# Binding the helices and strand edge of a Porphyromonas helix-turn-helix protein

This site poses a mixed chemical problem. A strand offers backbone groups that need hydrogen-bond partners, while the neighboring helices set hydrophobic side chains among charged ones. A binder has to cover the former without stranding the latter away from water. The target is a helix-turn-helix domain-containing protein from Porphyromonas, possibly just one domain of it, and the binder is an antibody Fv.

Target sequence: MTAQEIQQEIGRLREEQKITKYKVIKDGVMSSTTAITNFESGAQTAQITTIERYLDYLGYKLEVVPQ

Starting design: VH: QVQLVQSGAEVKKPGSSVKVSCKASGGTLSNLIIGWVRQAPGQGLEWVGSVFADYGTTNYARKFQGRVTITADKSSNIAYMELTSLRFEDTAVYYCAREYAIRIGNFILINKGMMDVWGQGTTVTVSS VL: QSALTQPPSASGSPGQSVTISCTGTYNDGGNFNFVSWYQQHAGKVPKLMIFENRRRASGVPDRFSGSKSGNTASLTVSGLQAEDEADYYCSSYDFATDSVVFGGGTKLTVL

Co-folded model of the target and the binder:
Amino acid sequence: MTAQEIQQEIGRLREEQKITKYKVIKDGVMSSTTAITNFESGAQTAQITTIERYLDYLGYKLEVVPQ
Amino acid sequence: QVQLVQSGAEVKKPGSSVKVSCKASGGTLSNLIIGWVRQAPGQGLEWVGSVFADYGTTNYARKFQGRVTITADKSSNIAYMELTSLRFEDTAVYYCAREYAIRIGNFILINKGMMDVWGQGTTVTVSS
Amino acid sequence: QSALTQPPSASGSPGQSVTISCTGTYNDGGNFNFVSWYQQHAGKVPKLMIFENRRRASGVPDRFSGSKSGNTASLTVSGLQAEDEADYYCSSYDFATDSVVFGGGTKLTVL
């Protein structure tokens, strides 16, 4: 599903930028390493506001393209 | 693949205004952020600002705040940058560029300020 | 004045490797964490070479590589060729000022 793919891409972007899960928590983006791990796995669809907050932290803007 | 084609060179007097156009071809401005970068003779690259075409939301470098207006017209597929109260130091080549994006289904992840497609540049000369 | 500092020049002989540095004056919470590199030949438009610190843009030879350690990003050109002679700019998004920042540029000369 598309949300799962976005959440997994967020994990890739975080790792590419060499930002630790601890840094994400310290900067107030996510609450715990468990929350980050679950989010980045894409096993459960996150709220759009969480996806947007995490993307904004990584330097990305989320937009929708009508099909 | 999108190409950006800019309007031709301009010669302007101090105190006047210039409006540079940037037309997308091979695609649309929809879902694009168009940034503007200038380069004075012998100098480096300087970001001026950007516009997200779908909503018209803009972001301007502080140096240009109050003198620049960046717009996009999706119906004509043209973005514009207007710079007012021109000075000699505004003499530069002005580039438009598309910000890089990752497409996932019907979503786009747009990298802020990273520019993968550039227009050919528009030379603006301010002289009396 | 740029918040991203590059040496004004660099040089190397054909076949050698040259590294161009790009140092931020501040690297906190994502400021300058995401660096791009542009190549500009004299009289030409800039071309994106590297993005996301180390990813090559489409069509860019693998002898161009990027890396980042702390607040310093590096562009390395290996197997230097005459056509690599150009100006090189680093760039990043500065979240503190909500703006795009370019380094001052480095003129790479092939000897």

Binder residues are marked HC (heavy chain) or LC (light chain), and unmarked residues belong to the target. Numbering is sequential along each chain rather than by an antibody scheme. All structures here, and all gains, losses and ties, are computational estimates, not measurements.

At the start, CDR-H3 runs along the target's C-terminal strand, making backbone hydrogen bonds to Gly59, Lys61, Glu63 and Val65. Each variant is built on and compared with the incumbent, the best design up to that point.

## Valine in place of LC Gly29

LC Gly29, in CDR-L1, has no lasting contact with the target. In the valine variant, the predicted interaction is weakened, and the starting design stays. Valine makes no contact either, so the interface offers no explanation. The loop may need a backbone shape that glycine adopts more easily.

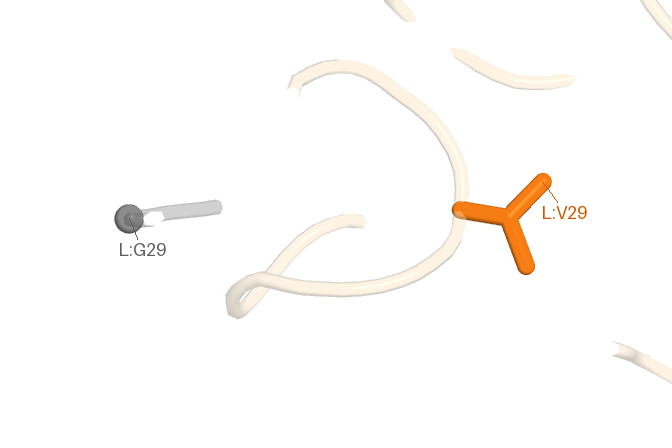
Valine in place of LC Gly29, with the old binder overlaid on the new pose and no target residue near enough to draw; close-ups show old side chains in gray, new ones in orange and target residues in blue. The close-ups each come from a single predicted structure, whose polar contacts are dashed; a bond that most other predictions lack is treated as absent in the text.

## Threonine in place of HC Phe107, tryptophan in place of HC Asn111

In CDR-H3, HC Phe107 lies against Thr2, Ile6, Leu62 and Val64, and HC Asn111 hydrogen-bonds to Tyr60. Introduced together, these mutations give a predicted affinity that is severely compromised, and they are dropped. The complex cannot be modelled reliably. Threonine probably covers too little of the hydrophobic patch, and tryptophan may crowd Tyr60; either could suffice.

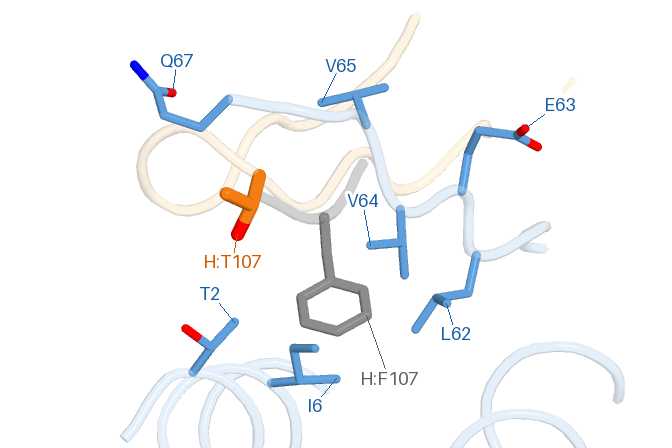
Threonine in place of HC Phe107, near Thr2, Ile6, Leu62 and Val64.

## Tyrosine in place of HC Ile33, serine in place of HC Gly105, tryptophan in place of HC Leu109

HC Ile33 in CDR-H1 makes no regular contact, HC Gly105 grazes Thr2, and HC Leu109 rests on Leu55 and Tyr60. Following these mutations, the complex shows greatly impaired predicted binding, so the incumbent stands. No dependable pose emerges. Tryptophan may be too large for the space by Leu55, though the other mutations could also distort the loops.

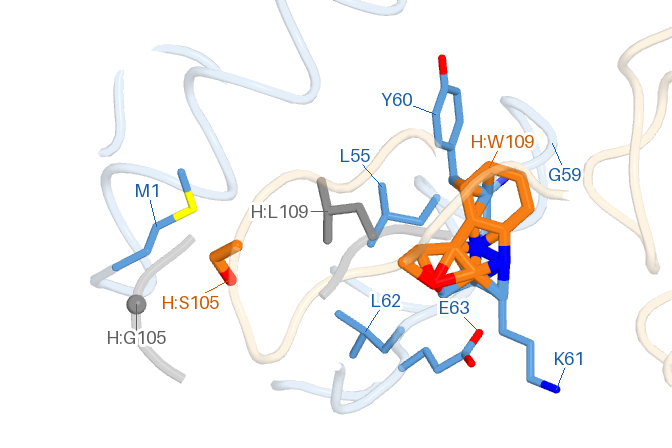
Tryptophan in place of HC Leu109 and serine in place of HC Gly105, with Met1, Leu55, Tyr60 and Leu62 among the residues drawn.

## Arginine in place of HC Ile104, phenylalanine in place of HC Leu109

HC Ile104 lies along the first helix at Glu5, Ile6 and Glu9, while HC Leu109 meets Leu55 and Tyr60. The pair renders the binder less potent in prediction and is discarded. Again the pose is uncertain. Arginine might seem suited to the glutamates, but it may cover Ile6 poorly, and a rigid ring may not fit where leucine does.

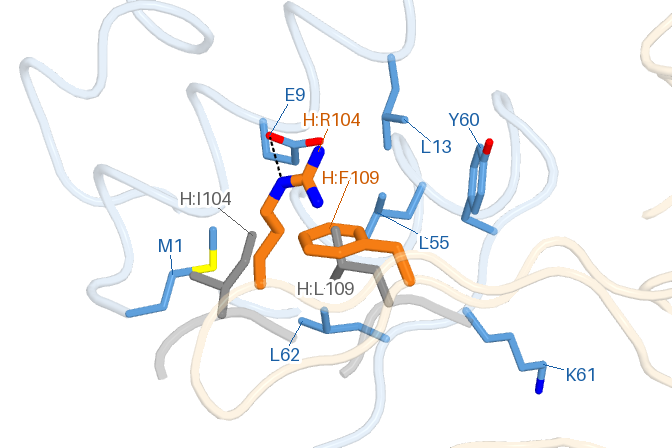
Phenylalanine in place of HC Leu109 and arginine in place of HC Ile104, shown with Glu9, Leu13, Leu55 and Tyr60.

## Leucine in place of HC Tyr55

HC Tyr55, in CDR-H2, only brushes Glu63. For this mutation, predicted binding is higher, and the variant becomes the incumbent. Leucine settles against Pro66, just past the strand. As the sole mutation it earns the credit, probably because it trades a marginal contact for a nonpolar one with the proline ring.

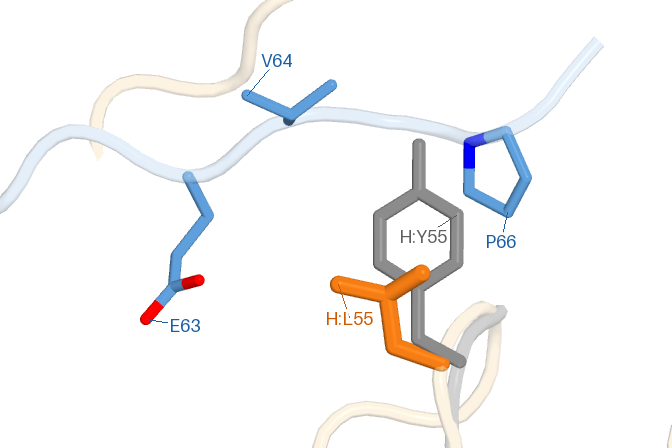
Leucine in place of HC Tyr55, with the old binder overlaid on the new pose, beside Glu63, Val64 and Pro66.

## Isoleucine in place of HC Leu109, valine in place of HC Ile110

HC Leu109 now touches Ile6, Leu55 and Tyr60. HC Ile110 pairs with the Lys61 backbone and leans on Glu63. If both mutations are made, binding is expected to be far poorer, and neither is kept. No trustworthy pose is available to inspect. Both look conservative, but isoleucine branches closer to the backbone than leucine, which could spoil a tight fit.

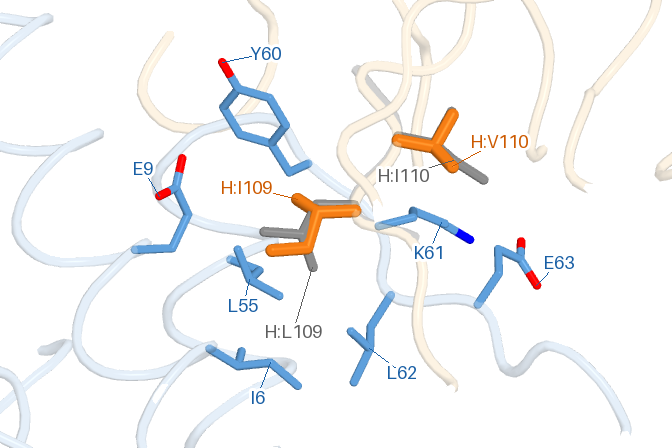
Isoleucine in place of HC Leu109 and valine in place of HC Ile110, near Ile6, Leu55, Tyr60, Lys61 and Glu63.

## Asparagine in place of HC Gly105, serine in place of HC Asn106

HC Gly105 skims Thr2, and HC Asn106 hydrogen-bonds to Gln67 and the Val65 backbone. In this variant, the modelled interaction is weakened, leaving the incumbent in place. HC Asn105 gains hydrogen bonds to Thr2 and Glu5, while HC Ser106 keeps the backbone bond but loses Gln67. Exposed hydrogen bonds compete with water and may not repay that loss, or the loss of a flexible glycine.

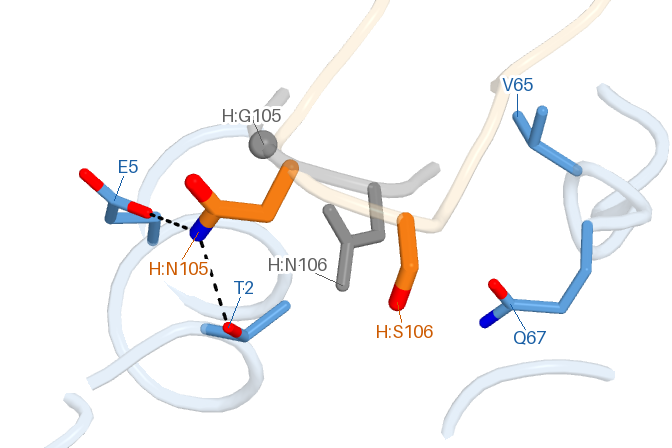
Serine in place of HC Asn106 and asparagine in place of HC Gly105, with Thr2, Glu5, Val65 and Gln67.

## Tyrosine in place of LC Asn33, aspartate in place of LC Glu52

LC Asn33 lightly touches Asp56 and Tyr57, and LC Glu52 in CDR-L2 hydrogen-bonds to Tyr60. Introduced into the binder, the pair gives a predicted affinity that is roughly conserved, and it is not adopted. The tyrosine finds no stable partner, the shorter acid bonds to Gln17 instead, and HC Leu109 loses touch with Tyr60. One polar contact seems to substitute for another.

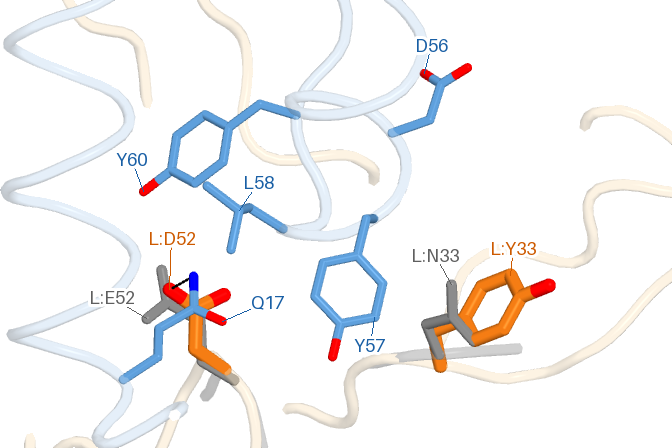
Aspartate in place of LC Glu52 and tyrosine in place of LC Asn33, near Gln17, Asp56, Tyr57 and Tyr60.

## Tyrosine in place of HC Ile110, arginine in place of LC Phe95, asparagine in place of LC Asp98

HC Ile110 contacts Lys61 and Glu63. In CDR-L3, LC Phe95 covers Asp56 and Gly59, and LC Asp98 just reaches Lys61. Following these mutations, the complex shows essentially unchanged predicted binding, and the incumbent remains. Tyrosine keeps isoleucine's contacts, arginine forms a salt bridge with Asp56, and asparagine touches nothing consistently. HC position 110 appears tolerant, perhaps because its hydrogen bond uses the backbone.

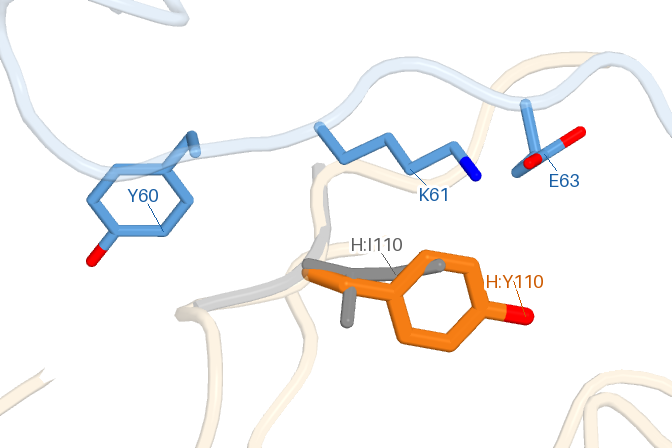
Tyrosine in place of HC Ile110, beside Tyr60, Lys61 and Glu63.

## Methionine in place of HC Leu32

HC Leu32, in CDR-H1, does not engage the target. Methionine renders the binder neither more nor less potent in prediction and is not retained. It also stays clear of the target, as fits a neutral exchange of similar hydrophobic residues.

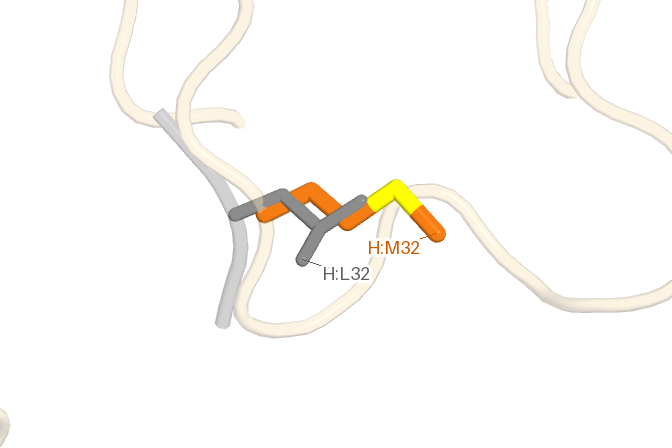
Methionine in place of HC Leu32, with no target residue close enough to show.

## Leucine in place of HC Ile108, asparagine in place of LC Phe95, serine in place of LC Asp98

HC Ile108 pairs with the Glu63 backbone and rests on Val65. LC Phe95 lies over Asp56 and Gly59, and LC Asp98 grazes Lys61. For this combination, predicted binding is much higher, and all three mutations carry forward.

Leucine keeps the same partners, asparagine only skims Asp56, and serine makes no lasting contact. Elsewhere, LC Arg55 gains contact with Glu16, and HC Leu109 loses Tyr60. These shifts hardly explain so large a gain. Leucine may fit Val65 better, or a smaller, less acidic CDR-L3 may sit more easily near Asp56, but no mutation is isolated.

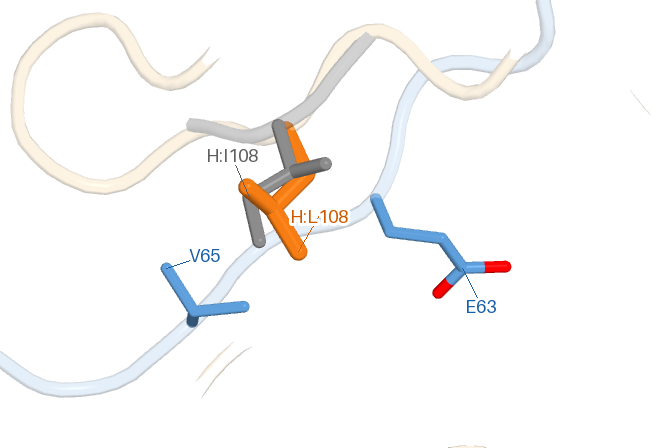
Leucine in place of HC Ile108, next to Glu63 and Val65.

## Valine in place of HC Ile110, threonine in place of LC Phe34

HC Ile110 still meets Lys61 and Glu63, while LC Phe34 in CDR-L1 spans Gln17, Tyr57, Leu58 and Gly59. If both are replaced, binding is expected to be better, and this variant takes over as incumbent.

Valine preserves the strand contacts, and threonine touches only Gly59. HC Leu109 gains Ile6, and LC Asn33 hydrogen-bonds to the Asp56 backbone, so less bulk may let the binder seat better. Valine's success in this pair also casts suspicion on HC Ile109 in the earlier one.

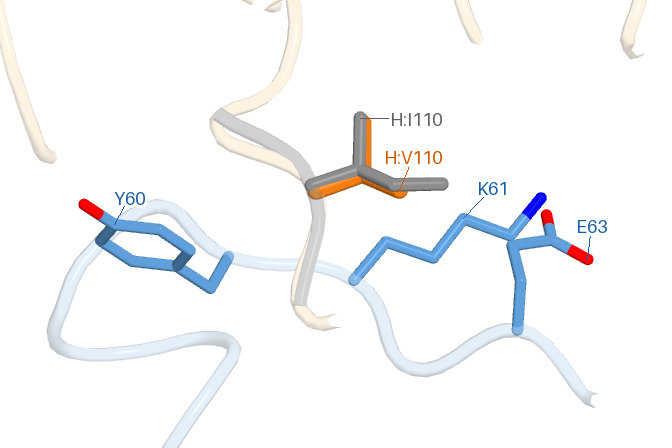
Valine in place of HC Ile110, with Tyr60, Lys61 and Glu63.

## Phenylalanine in place of HC Leu55 and HC Tyr100, lysine in place of LC Arg55

HC Leu55 sits on Pro66, HC Tyr100 brushes Tyr60, and LC Arg55 forms a salt bridge with Glu16. In this variant, the predicted interaction is weakened, and the incumbent holds.

HC Phe55 adds Val64, HC Phe100 still brushes Tyr60, and LC Asn33 gains a bond to the Tyr57 backbone. However, the lysine loses the salt bridge and lies near the like-charged Arg12, while LC Glu52 loses its Gln17 bond and its packing against Tyr60. Disruption around CDR-L2 plausibly outweighs the gains.

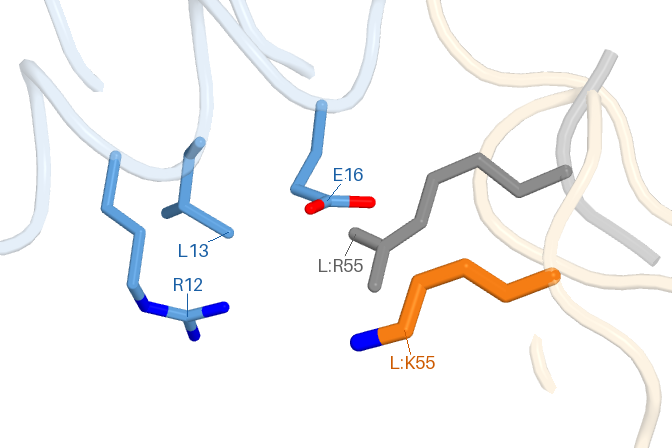
Lysine in place of LC Arg55, near Arg12, Leu13 and Glu16.

## Leucine in place of HC Glu99, tyrosine in place of LC Asn31, leucine in place of LC Thr97

None of the three original residues holds a contact with the target. Introduced together, the mutations give a computed affinity that is about conserved, and they are set aside. The replacements make no contacts either, so the added hydrophobic surface apparently goes unused.

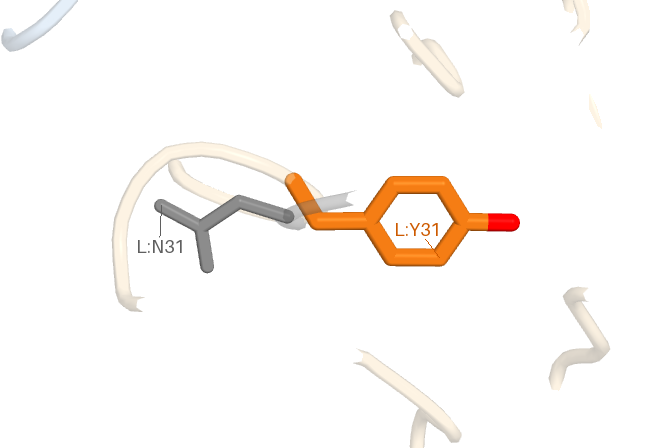
Tyrosine in place of LC Asn31, with no target residue within drawing range.

## Isoleucine in place of HC Leu109, lysine in place of LC Thr34

HC Leu109 nestles among Ile6, Glu9 and Leu55, and LC Thr34 touches Gly59. Following these mutations, the complex shows sharply impaired predicted binding, and both are rejected.

Isoleucine contacts Glu9 and Tyr60 but loses Ile6 and Leu55, while lysine reaches Gly59 and Tyr60. The light chain gains contacts with Ile19 and Gly59, but loses hydrogen bonds to Asp56 and Gln17 and brings LC Arg54 near the like-charged Lys18. HC Ile102 also loses Glu9. Isoleucine again looks like the wrong shape, although lysine may share the blame.

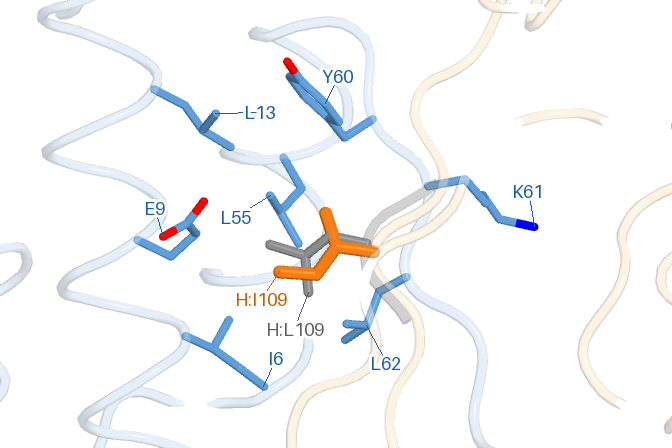
Isoleucine in place of HC Leu109, among Ile6, Glu9, Leu13, Leu55 and Tyr60.

## Alanine in place of HC Asp54, methionine in place of HC Arg103

HC Asp54 in CDR-H2 lies against Pro66, and HC Arg103 in CDR-H3 grazes Val65. The pair renders the binder more potent in prediction, making this variant the incumbent. Alanine only brushes Val65 and Pro66, methionine has no persistent contact, and LC Asn33 gains Gly59. The contacts explain little; removing charges beside nonpolar residues may lower the cost of shedding water.

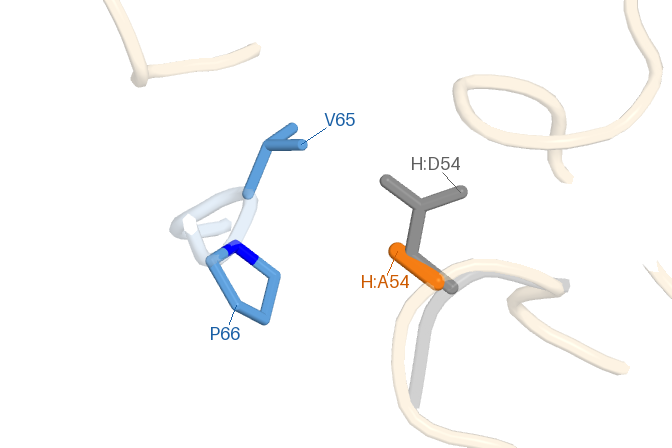
Alanine in place of HC Asp54, beside Val65 and Pro66.

## Leucine in place of HC Phe107, serine in place of LC Arg55

HC Phe107 covers Thr2, Ile6, Leu62 and Val64, and LC Arg55 pairs with Glu16. For these mutations, predicted binding is much lower, and the incumbent stays.

Leucine touches the same residues as the ring, though perhaps less fully. Serine scarcely reaches Glu16, leaving that acid without its salt bridge and near the like-charged LC Glu52. HC Met103 gains Val65, and LC Asn33 loses Gly59. Both poorer packing and lost charge balance could contribute.

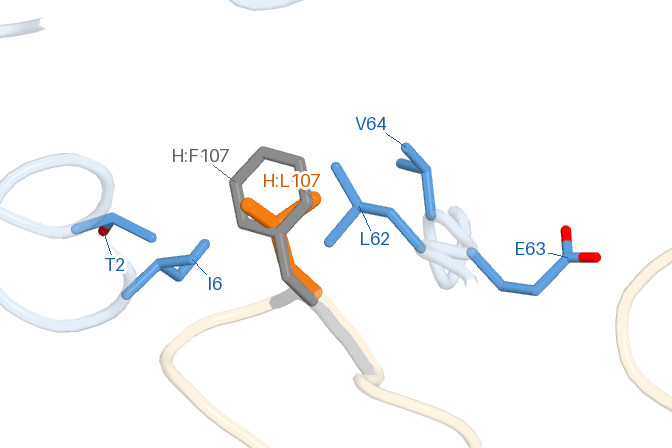
Leucine in place of HC Phe107, against Thr2, Ile6, Leu62 and Val64.

## The resulting design and what the site asks for

The best design overall is the variant that introduces HC Ala54 and HC Met103. It also carries HC Leu55, Leu108 and Val110, and LC Thr34, Asn95 and Ser98. It is predicted to bind far better than the start, with a confidently modelled interface.

Final design: VH: QVQLVQSGAEVKKPGSSVKVSCKASGGTLSNLIIGWVRQAPGQGLEWVGSVFAALGTTNYARKFQGRVTITADKSSNIAYMELTSLRFEDTAVYYCAREYAIMIGNFLLVNKGMMDVWGQGTTVTVSS VL: QSALTQPPSASGSPGQSVTISCTGTYNDGGNFNTVSWYQQHAGKVPKLMIFENRRRASGVPDRFSGSKSGNTASLTVSGLQAEDEADYYCSSYDNATSSVVFGGGTKLTVL

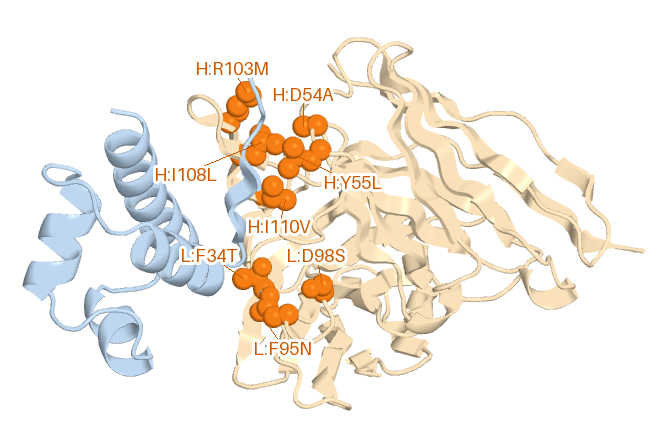
The whole final complex, with the target in pale blue, the binder in pale orange and side chains that differ from the start as orange spheres.

The predictions favor a CDR-H3 that pairs with the target's strand through the backbones of HC Asn106, Leu108, Val110 and Lys112, while laying hydrophobic side chains against the helices. HC position 107 appears to need phenylalanine over Ile6, Leu62 and Val64, and HC position 109 leucine between Ile6 and Leu55. Every variant altering either fares worse, although each carries other mutations too. HC Ile104 adds cover on the first helix, and HC position 110 is more forgiving.

Around this core, the predictions favor leucine at HC position 55 against Pro66, uncharged residues at HC positions 54 and 103, and small polar ones at LC positions 34, 95 and 98, with only the leucine tested alone. The best design also retains LC Arg55 for Glu16, HC Lys112 for Asp56, and HC Asn111 and LC Glu52 for Tyr60.

They argue against aromatic or beta-branched residues at HC position 109, smaller side chains at HC position 107, giving up LC Arg55 once it pairs with Glu16, and valine in place of LC Gly29. Extra exposed hydrogen bonds and hydrophobic groups that never reach the target bring no predicted gain in these variants.